A phenylalanine on a loop, beside a sheet of small hydrophobic and polar side chains, marks this site on the TATA-box-binding protein of a Thermoplasmatales archaeon. The binder is a nanobody. Every structure and binding outcome here is a computed prediction, with no affinity measurement behind it.

Target: MVDIELENVVVSAHLLEEVNLKEISQAIPDSKYDPDEFPGVSMLLDYPRVAVIILTSGKVVCTGAKSLEEAKDAIGILIKRLKEHGFKVNESPKINVQNVVASANLGKEIDFEKVKKNVGEKVEYIPEEFPGLIYKHPNTTVLLFKSGKIVCTGGISEKEVKESIEKVVMEIS

Starting binder: EVQLVESGGGLVQAGGSLRLSCVASGILIELHTMAWYRQPPGNERDWVATIIERVIDYADSVKGRFTVSRDNAKNTLYLQMNSLEPEDTATYYCWDWDAKIWGQGTLVTVSS

A model of the two together, with the target as the first chain:
């Protein structure tokens, strides 16, 4: 049995039909806009604590939330701020889950050679690219670290990432 | 050490297609925000497209003609360029926003 924690829920929403990123950055003083580095307006929200990126298409990406509900709350706060500064905003956007990241800890070190023996070609180990074992599923990637830490990324639901971790834990036990 | 290596550039006639590749090492490309930029001869570097998670954003000048994709198994970012125009002539660069690393670039020349 392993305790699984949500680490990150990334969502997107289409909030703006026409976008002038310079005008948005000038209107929202705690935002950052450096188009030479990145063609988007970024800002941090504090409650919930998340990063938001407004793209040239009028789509926004919210990252750093610990749950879907936190991510939805953050989108609501962003809508309010954009409206307060006079921008025309879709107030009822479809919120799309872009990524869910979860972690678990086995509480003991992972023997990479034993895991490779047990699960074979299901794992990759390319330490020049990444220090952990890479367990790729069709929709998720599960990362195993020698410390016993396990990270699942690439999922689009909490259920999916939890099931991926649980399956891997069973297979390497 | 993080490295990005672009390839697939070349000479193509207007209306043609090319697919550019950006092979990454030292990172897992699926964990990073990646972008394509281009620098026309004698001009500043222009943004082409960005991929953040599964969200892809395109410059207006390429929308509908260019497609970004990623092959996580090969640790490779792609730019499929269709209906090429002479104005698309440029050196194309892969950019890793998180690592702050550019690739070396690959030259695309579109003849009229």
């Amino acid at each position: 049995m392993v305790d699984i924690e949500l680490e990150n829920v990334v969502v997107s929403a289409h909030l703006l039909e026409e976008v002038n990123l310079k005008e948005i950055s000038q209107a929202i003083p705690d935002s950052k806009y450096d188009p030479d580095e990145f063609p988007g307006v970024s800002m941090l929200l504090d409650y919930p604590r998340v990063a938001v990126i407004i793209l040239t298409s009028g789509k926004v990406v919210c990252t750093g939330a610990k749950s879907l509900e936190e991510a939805k709350d953050a989108i609501g706060i962003l809508i309010k701020r954009l409206k307060e500064h006079g921008f025309k905003v879709n107030e009822s956007p479809k919120i799309n889950v872009q990524n869910v990241v979860a972690s678990a800890n086995l509480g003991k070190e992972i023997d990479f050679e034993k895991v490779k023996k047990n699960v074979g070609e299901k794992v990759e180990y390319i330490p020049e690219e990444f220090p952990g074992l890479i367990y790729k599923h069709p929709n998720t990637t599960v990362l195993l670290f020698k410390s016993g830490k396990i990270v699942c990324t690439g999922g689009i639901s909490e259920k999916e990432v939890k099931e991926s971790i649980e399956k891997v834990v069973m297979e390497i036990s | 050490e993080v490295q990005l290596v672009e390839s697939g550039g070349g000479l193509v006639q207007a209306g043609g297609s090319l697919r550019l590749s950006c092979v990454a090492s030292g990172i897992l490309i699926e964990l990073h925000t990646m972008a394509w930029y281009r620098q026309p001869p004698g001009n500043e570097r222009d943004w082409v497209a960005t991929i953040i998670e599964r969200v892809i954003d395109y410059a207006d000048s390429v929308k509908g003609r260019f497609t970004v994709s990623r092959d996580n198994a090969k640790n490779t970012l792609y730019l499929q360029m269709n209906s090429l125009e002479p104005e698309d002539t440029a050196t194309y660069y892969c950019w890793d926003w998180d690592a702050k690393i550019w690739g070396q670039g690959t030259l695309v020349t579109v003849s009229s």

Numbering runs sequentially along each chain, not by an antibody scheme. All edits are to the binder, and each trial is compared with the working design, the best so far.

## Trial 1: L28I, W97L

Leu28 in CDR1 rests against target Phe130 and Ile134, and Trp97 in CDR3 against Phe38. Should we expect L28I with W97L to change binding? Yes, the prediction is worse, and the pair is dropped. No reliable pose emerges, so the contacts cannot say which edit is responsible.

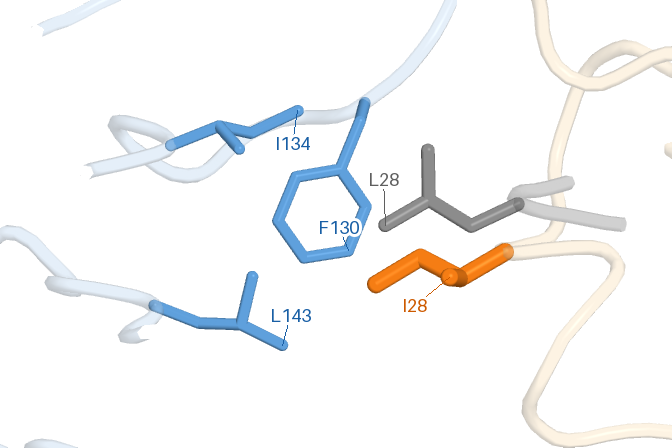
L28I near target Phe130, Ile134 and Leu143, with the old side chain gray, the new orange and the target blue. The close-ups each come from a single predicted structure, whose polar contacts are dashed; the description keeps to bonds found in a majority of the models.

## Trial 2: I27R, I56E

Ile27 in CDR1 grazes target Glu129, and Ile56 in CDR2 grazes Lys59. Does the binder attach better after I27R and I56E? Yes, it is predicted to, and both enter the working design. The contacts stay marginal, but each new charge lies near an opposite one, so longer-range attraction may help.

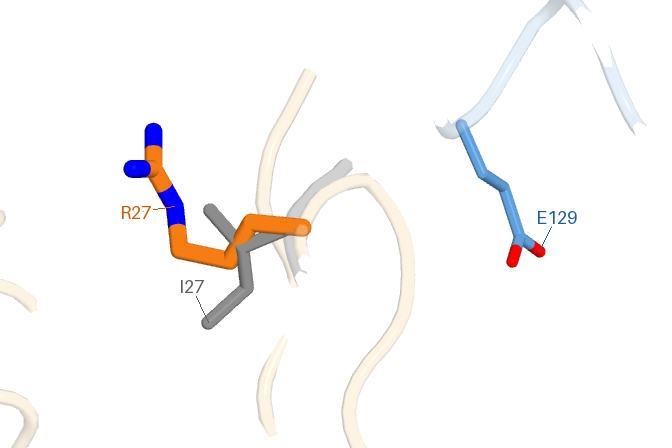
I27R beside target Glu129.

## Trial 3: E30L, L31N, E53Y

In CDR1, Glu30 forms a salt bridge with target Lys136 and a hydrogen bond to Thr141, while Leu31 brushes Thr153. Glu53 in CDR2 touches target Val10 and Gln98 and hydrogen-bonds to Asn99. True or false: E30L, L31N and E53Y change binding very little. False; predicted binding improves, and all three are kept.

Leu30 lies against target Thr141 and Thr153, Asn31 hydrogen-bonds to Thr153, and Tyr53 covers Val10 and Asn99. The binder's Arg54 gains a backbone hydrogen bond to target Gln98. This largely uncharged surface may prefer neutral partners, though no edit can be credited alone.

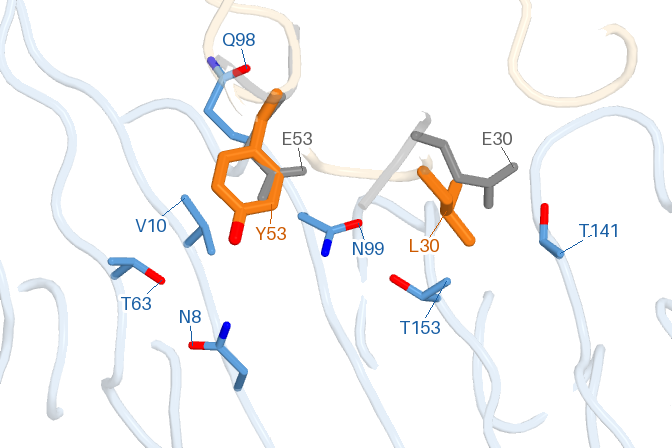
E53Y and E30L with target Val10, Asn99, Thr141 and Thr153.

## Trial 4: Y53V, R54S, V55Q

In CDR2, Tyr53 covers target Val10 and Asn99, Arg54 hydrogen-bonds to Gln98 and Gly154, and Val55 meets Val61 and Gln98. Do Y53V, R54S and V55Q leave the target more firmly bound? No, far less firmly in the prediction, and they are discarded. There is no dependable pose; changing three adjacent contact residues plausibly removes too much support.

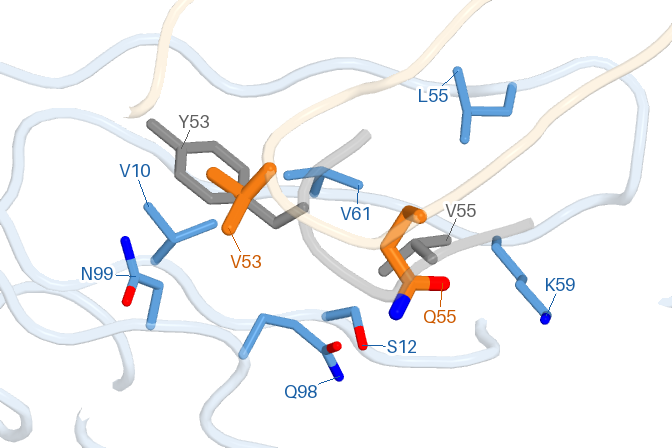
V55Q and Y53V near target Val10, Val61, Gln98 and Asn99.

## Trial 5: W97R

Trp97 leans on target Glu37 and Phe38. Will W97R leave binding intact or change it? Predicted binding changes for the better, and the edit is kept. Arg97 still lies against Phe38, and the binder's framework Tyr37 regains a hydrogen bond to the backbone of target Glu37. A flexible, positive side chain may suit this aromatic and acidic loop, although Arg97 forms no salt bridge.

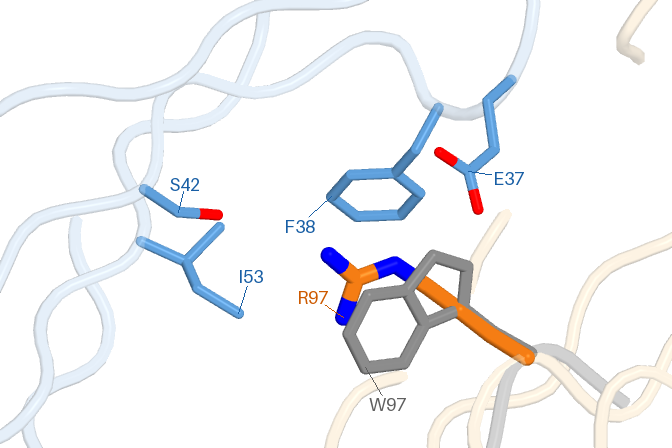
W97R beside target Glu37 and Phe38.

## Trial 6: G26A, T50I, I52V

Gly26 in CDR1 skims target Glu128 and Glu129. In CDR2, Thr50 touches Phe38, and Ile52 nestles against target Ile53, Leu55 and Val61. Is attachment better after G26A, T50I and I52V? No, it is predicted to be far worse, and none is kept.

Ala26 stays peripheral and Ile50 adds target Pro39, but Val52 reaches only Val61. The binder's Tyr37 also loses its hydrogen bond. An underfilled hydrophobic patch is one likely cause.

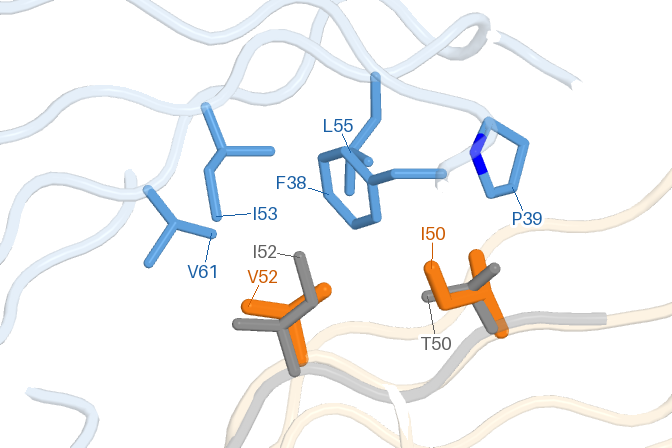
I52V and T50I with target Phe38, Pro39, Ile53, Leu55 and Val61.

## Trial 7: T50M, Y53V, W95Y

Thr50 meets target Phe38, Tyr53 covers Val10 and Asn99, and Trp95 in CDR3 grazes Glu37. True or false: T50M, Y53V and W95Y make little difference. False; predicted binding deteriorates sharply, and the set is dropped. No trustworthy pose is found. Y53V recurs from trial 4, which makes it a suspect without isolating it.

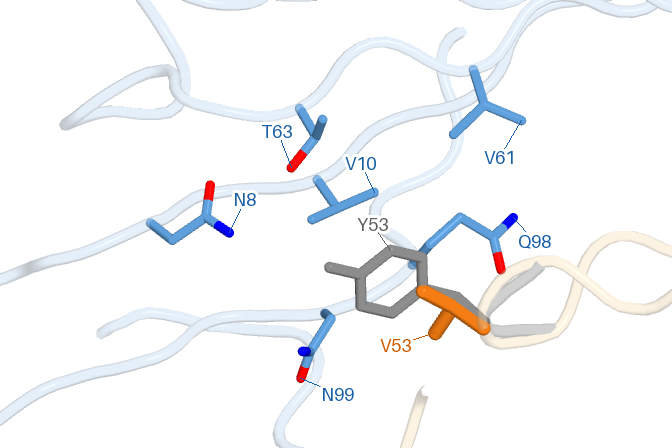
Y53V near target Val10 and Asn99.

## Trial 8: G26F

Gly26 makes only glancing contact with target Glu128 and Glu129. Does G26F give a firmer hold? No, the modelled hold is about as firm, and the working design keeps glycine. Phe26 merely skims Glu129. The binder's Arg27 gains a salt bridge with target Glu124, while Leu28 leaves Ile134 and Asn31 loses its bond to Thr153, so gains and losses may cancel.

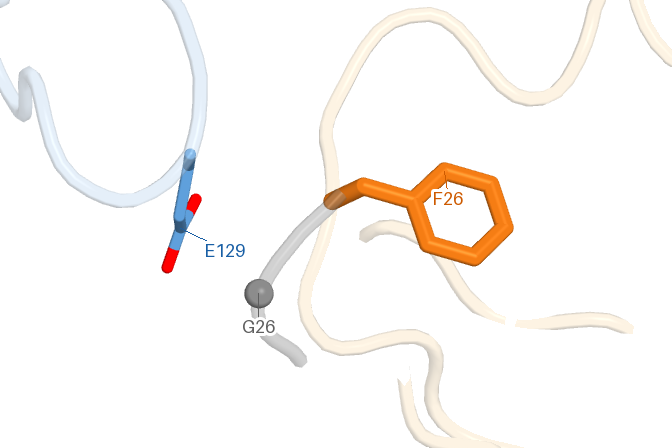
G26F near target Glu129, with the old binder laid onto the new pose.

## Trial 9: N31D, Y53I

Asn31 hydrogen-bonds to target Thr153, and Tyr53 lies over Val10 and Asn99. Should N31D with Y53I alter binding? Yes, the prediction is much worse, and neither stays. Asp31 only brushes target Asn99, Ile53 trades Val10 for Gln98, and Arg54's backbone loses its bond to Gln98. Both an unpaired charge and the missing ring could contribute.

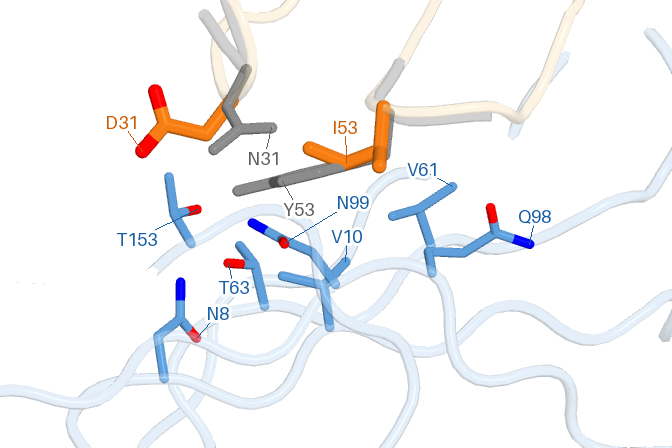
Y53I and N31D with target Val10, Gln98, Asn99 and Thr153.

## Trial 10: I52S

Ile52 sits against target Ile53, Leu55 and Val61. Does the binder attach better with I52S? No, far less well by prediction, so isoleucine stays. Ser52 scarcely reaches Val61, and new contacts from the binder's Asn31 and Tyr53 do not compensate. This lone edit suggests that the patch needs hydrophobic bulk, consistent with trial 6.

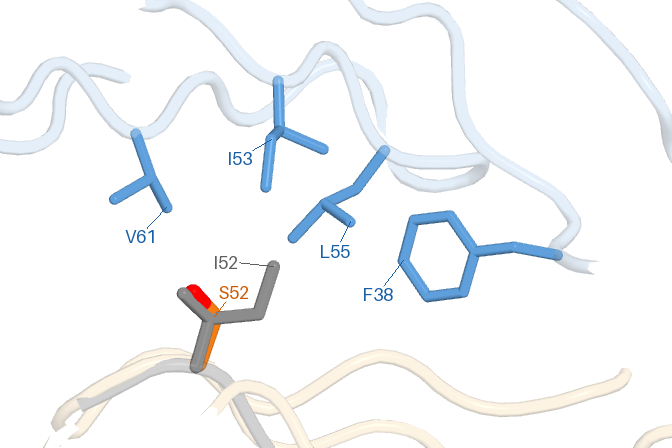
I52S with target Phe38, Ile53, Leu55 and Val61.

## Trial 11: N31L, Y53D, R97W

Asn31 bonds to target Thr153, Tyr53 covers Val10 and Asn99, and Arg97 rests on Phe38. True or false: N31L, Y53D and R97W hardly affect binding. False; predicted binding falls steeply, and all are rejected.

Each new residue keeps the same partners, with Asp53 adding a hydrogen bond to target Asn99. However, the bonds from position 31 and Arg54's backbone disappear. Undoing the earlier gain at position 97 may add to the cost.

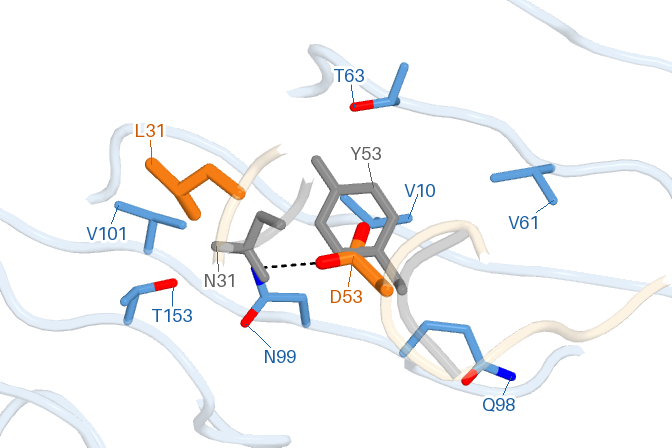
Y53D and N31L with target Val10, Asn99 and Thr153.

## Trial 12: R27M, N31S, Y53A

Arg27 grazes target Glu129, Asn31 bonds to Thr153, and Tyr53 spans Val10 and Asn99. Is the target held more firmly after R27M, N31S and Y53A? No, the computed hold is far weaker, and the edits are dropped.

Met27 stays marginal, Ser31 bonds to target Asn99 instead, and Ala53 rests only on Gln98. Arg54 again loses its backbone bond, hinting that Tyr53 helps position its neighbor.

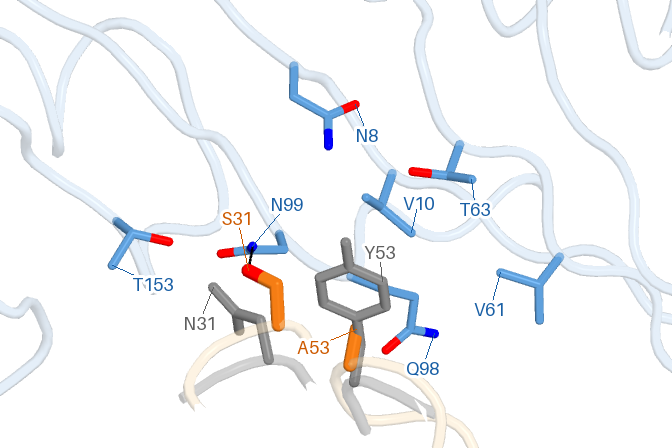
Y53A and N31S with target Val10, Gln98, Asn99 and Thr153.

## Trial 13: R54P, R97Q

Arg54 hydrogen-bonds through its backbone to target Gln98, and through its side chain to the backbones of Gln98 and Gly154. Arg97 touches Phe38. Will R54P with R97Q preserve binding or change it? The prediction changes greatly for the worse, so both arginines stay.

The binder adopts another pose, with Pro54 on target Glu7 and Gln97 on Phe130. Proline cannot donate hydrogen bonds, which may help explain the shift.

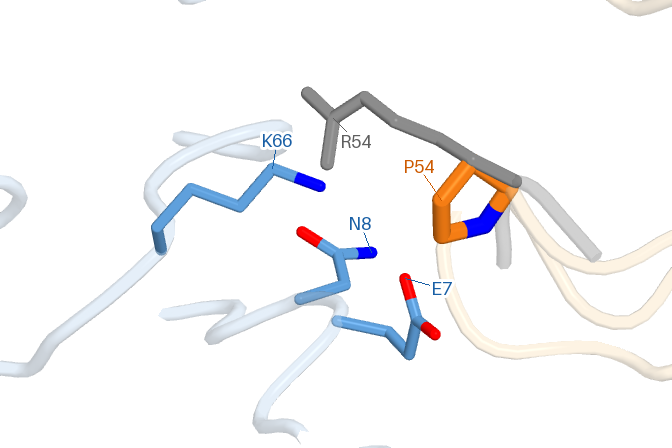
R54P near target Glu7, Asn8 and Lys66, with the old binder laid onto the new pose.

## Trial 14: R54W

Arg54 links to target Gln98 and Gly154. Does R54W improve attachment? No, it is predicted to weaken, and the edit is dropped. Trp54 keeps the backbone bond and leans on Gln98, but arginine's side-chain bonds are gone. Packing apparently cannot replace them.

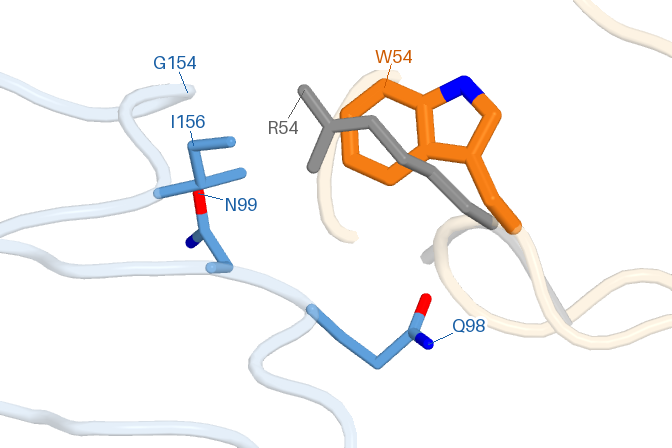
R54W with target Gln98, Asn99, Gly154 and Ile156.

## Trial 15: T33V

Thr33 in CDR1 touches target Phe38. True or false: T33V changes binding very little. False; predicted binding deteriorates, and threonine stays. Val33, similar in shape but lacking the hydroxyl, still touches Phe38, so the contacts leave this loss unexplained.

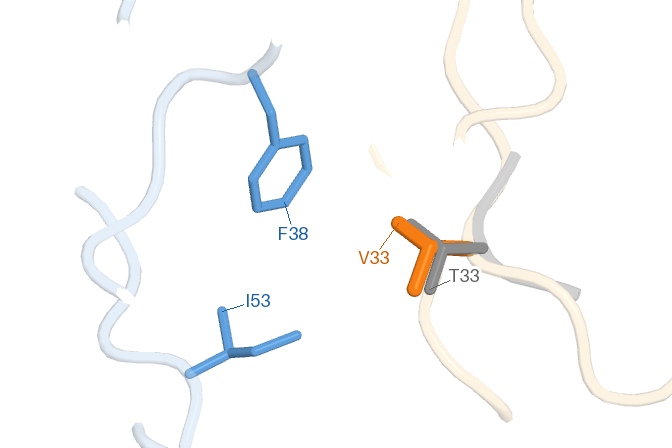
T33V beside target Phe38 and Ile53.

## What the target wants

The best design comes from trial 5 and carries I27R, E30L, L31N, E53Y, I56E and W97R. It is predicted to bind far better than the start, with a confidently modelled interface.

Final binder: EVQLVESGGGLVQAGGSLRLSCVASGRLILNHTMAWYRQPPGNERDWVATIIYRVEDYADSVKGRFTVSRDNAKNTLYLQMNSLEPEDTATYYCWDRDAKIWGQGTLVTVSS

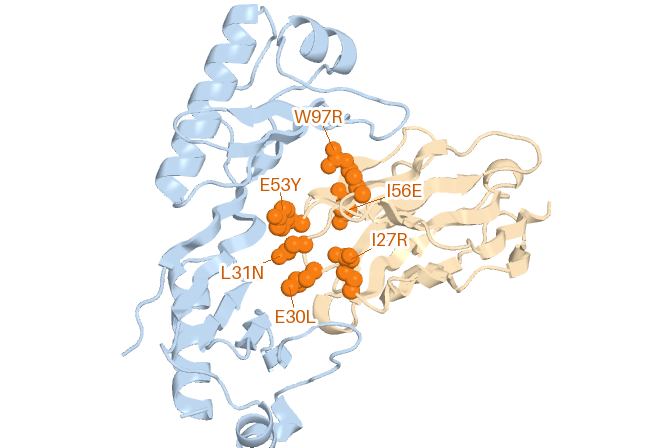
The final complex, with the target pale blue, the binder pale orange and side chains that differ from the start as orange spheres.

The predictions favor an interface centered on CDR2. Binder Ile52 supplies hydrophobic bulk against target Ile53, Leu55 and Val61, and Arg54 supplies hydrogen bonds to the backbone at Gln98 and Gly154. Tyr53 over target Val10 and Asn99, with Asn31 at Thr153, also looks favorable, though neither is tested alone.

Around target Phe38, the predictions prefer threonine to valine at binder position 33 and arginine to tryptophan at 97. Binder Leu28, Trp47, Asp57 and Lys100 persist throughout the working designs, meeting target Phe130, Pro39, Thr56 and Glu37 respectively. Positive charge at 27 and negative charge at 56 may help at the rim.

The predictions argue against shrinking position 52, giving up Arg54's hydrogen bonds, or combining edits that remove the ring at 53.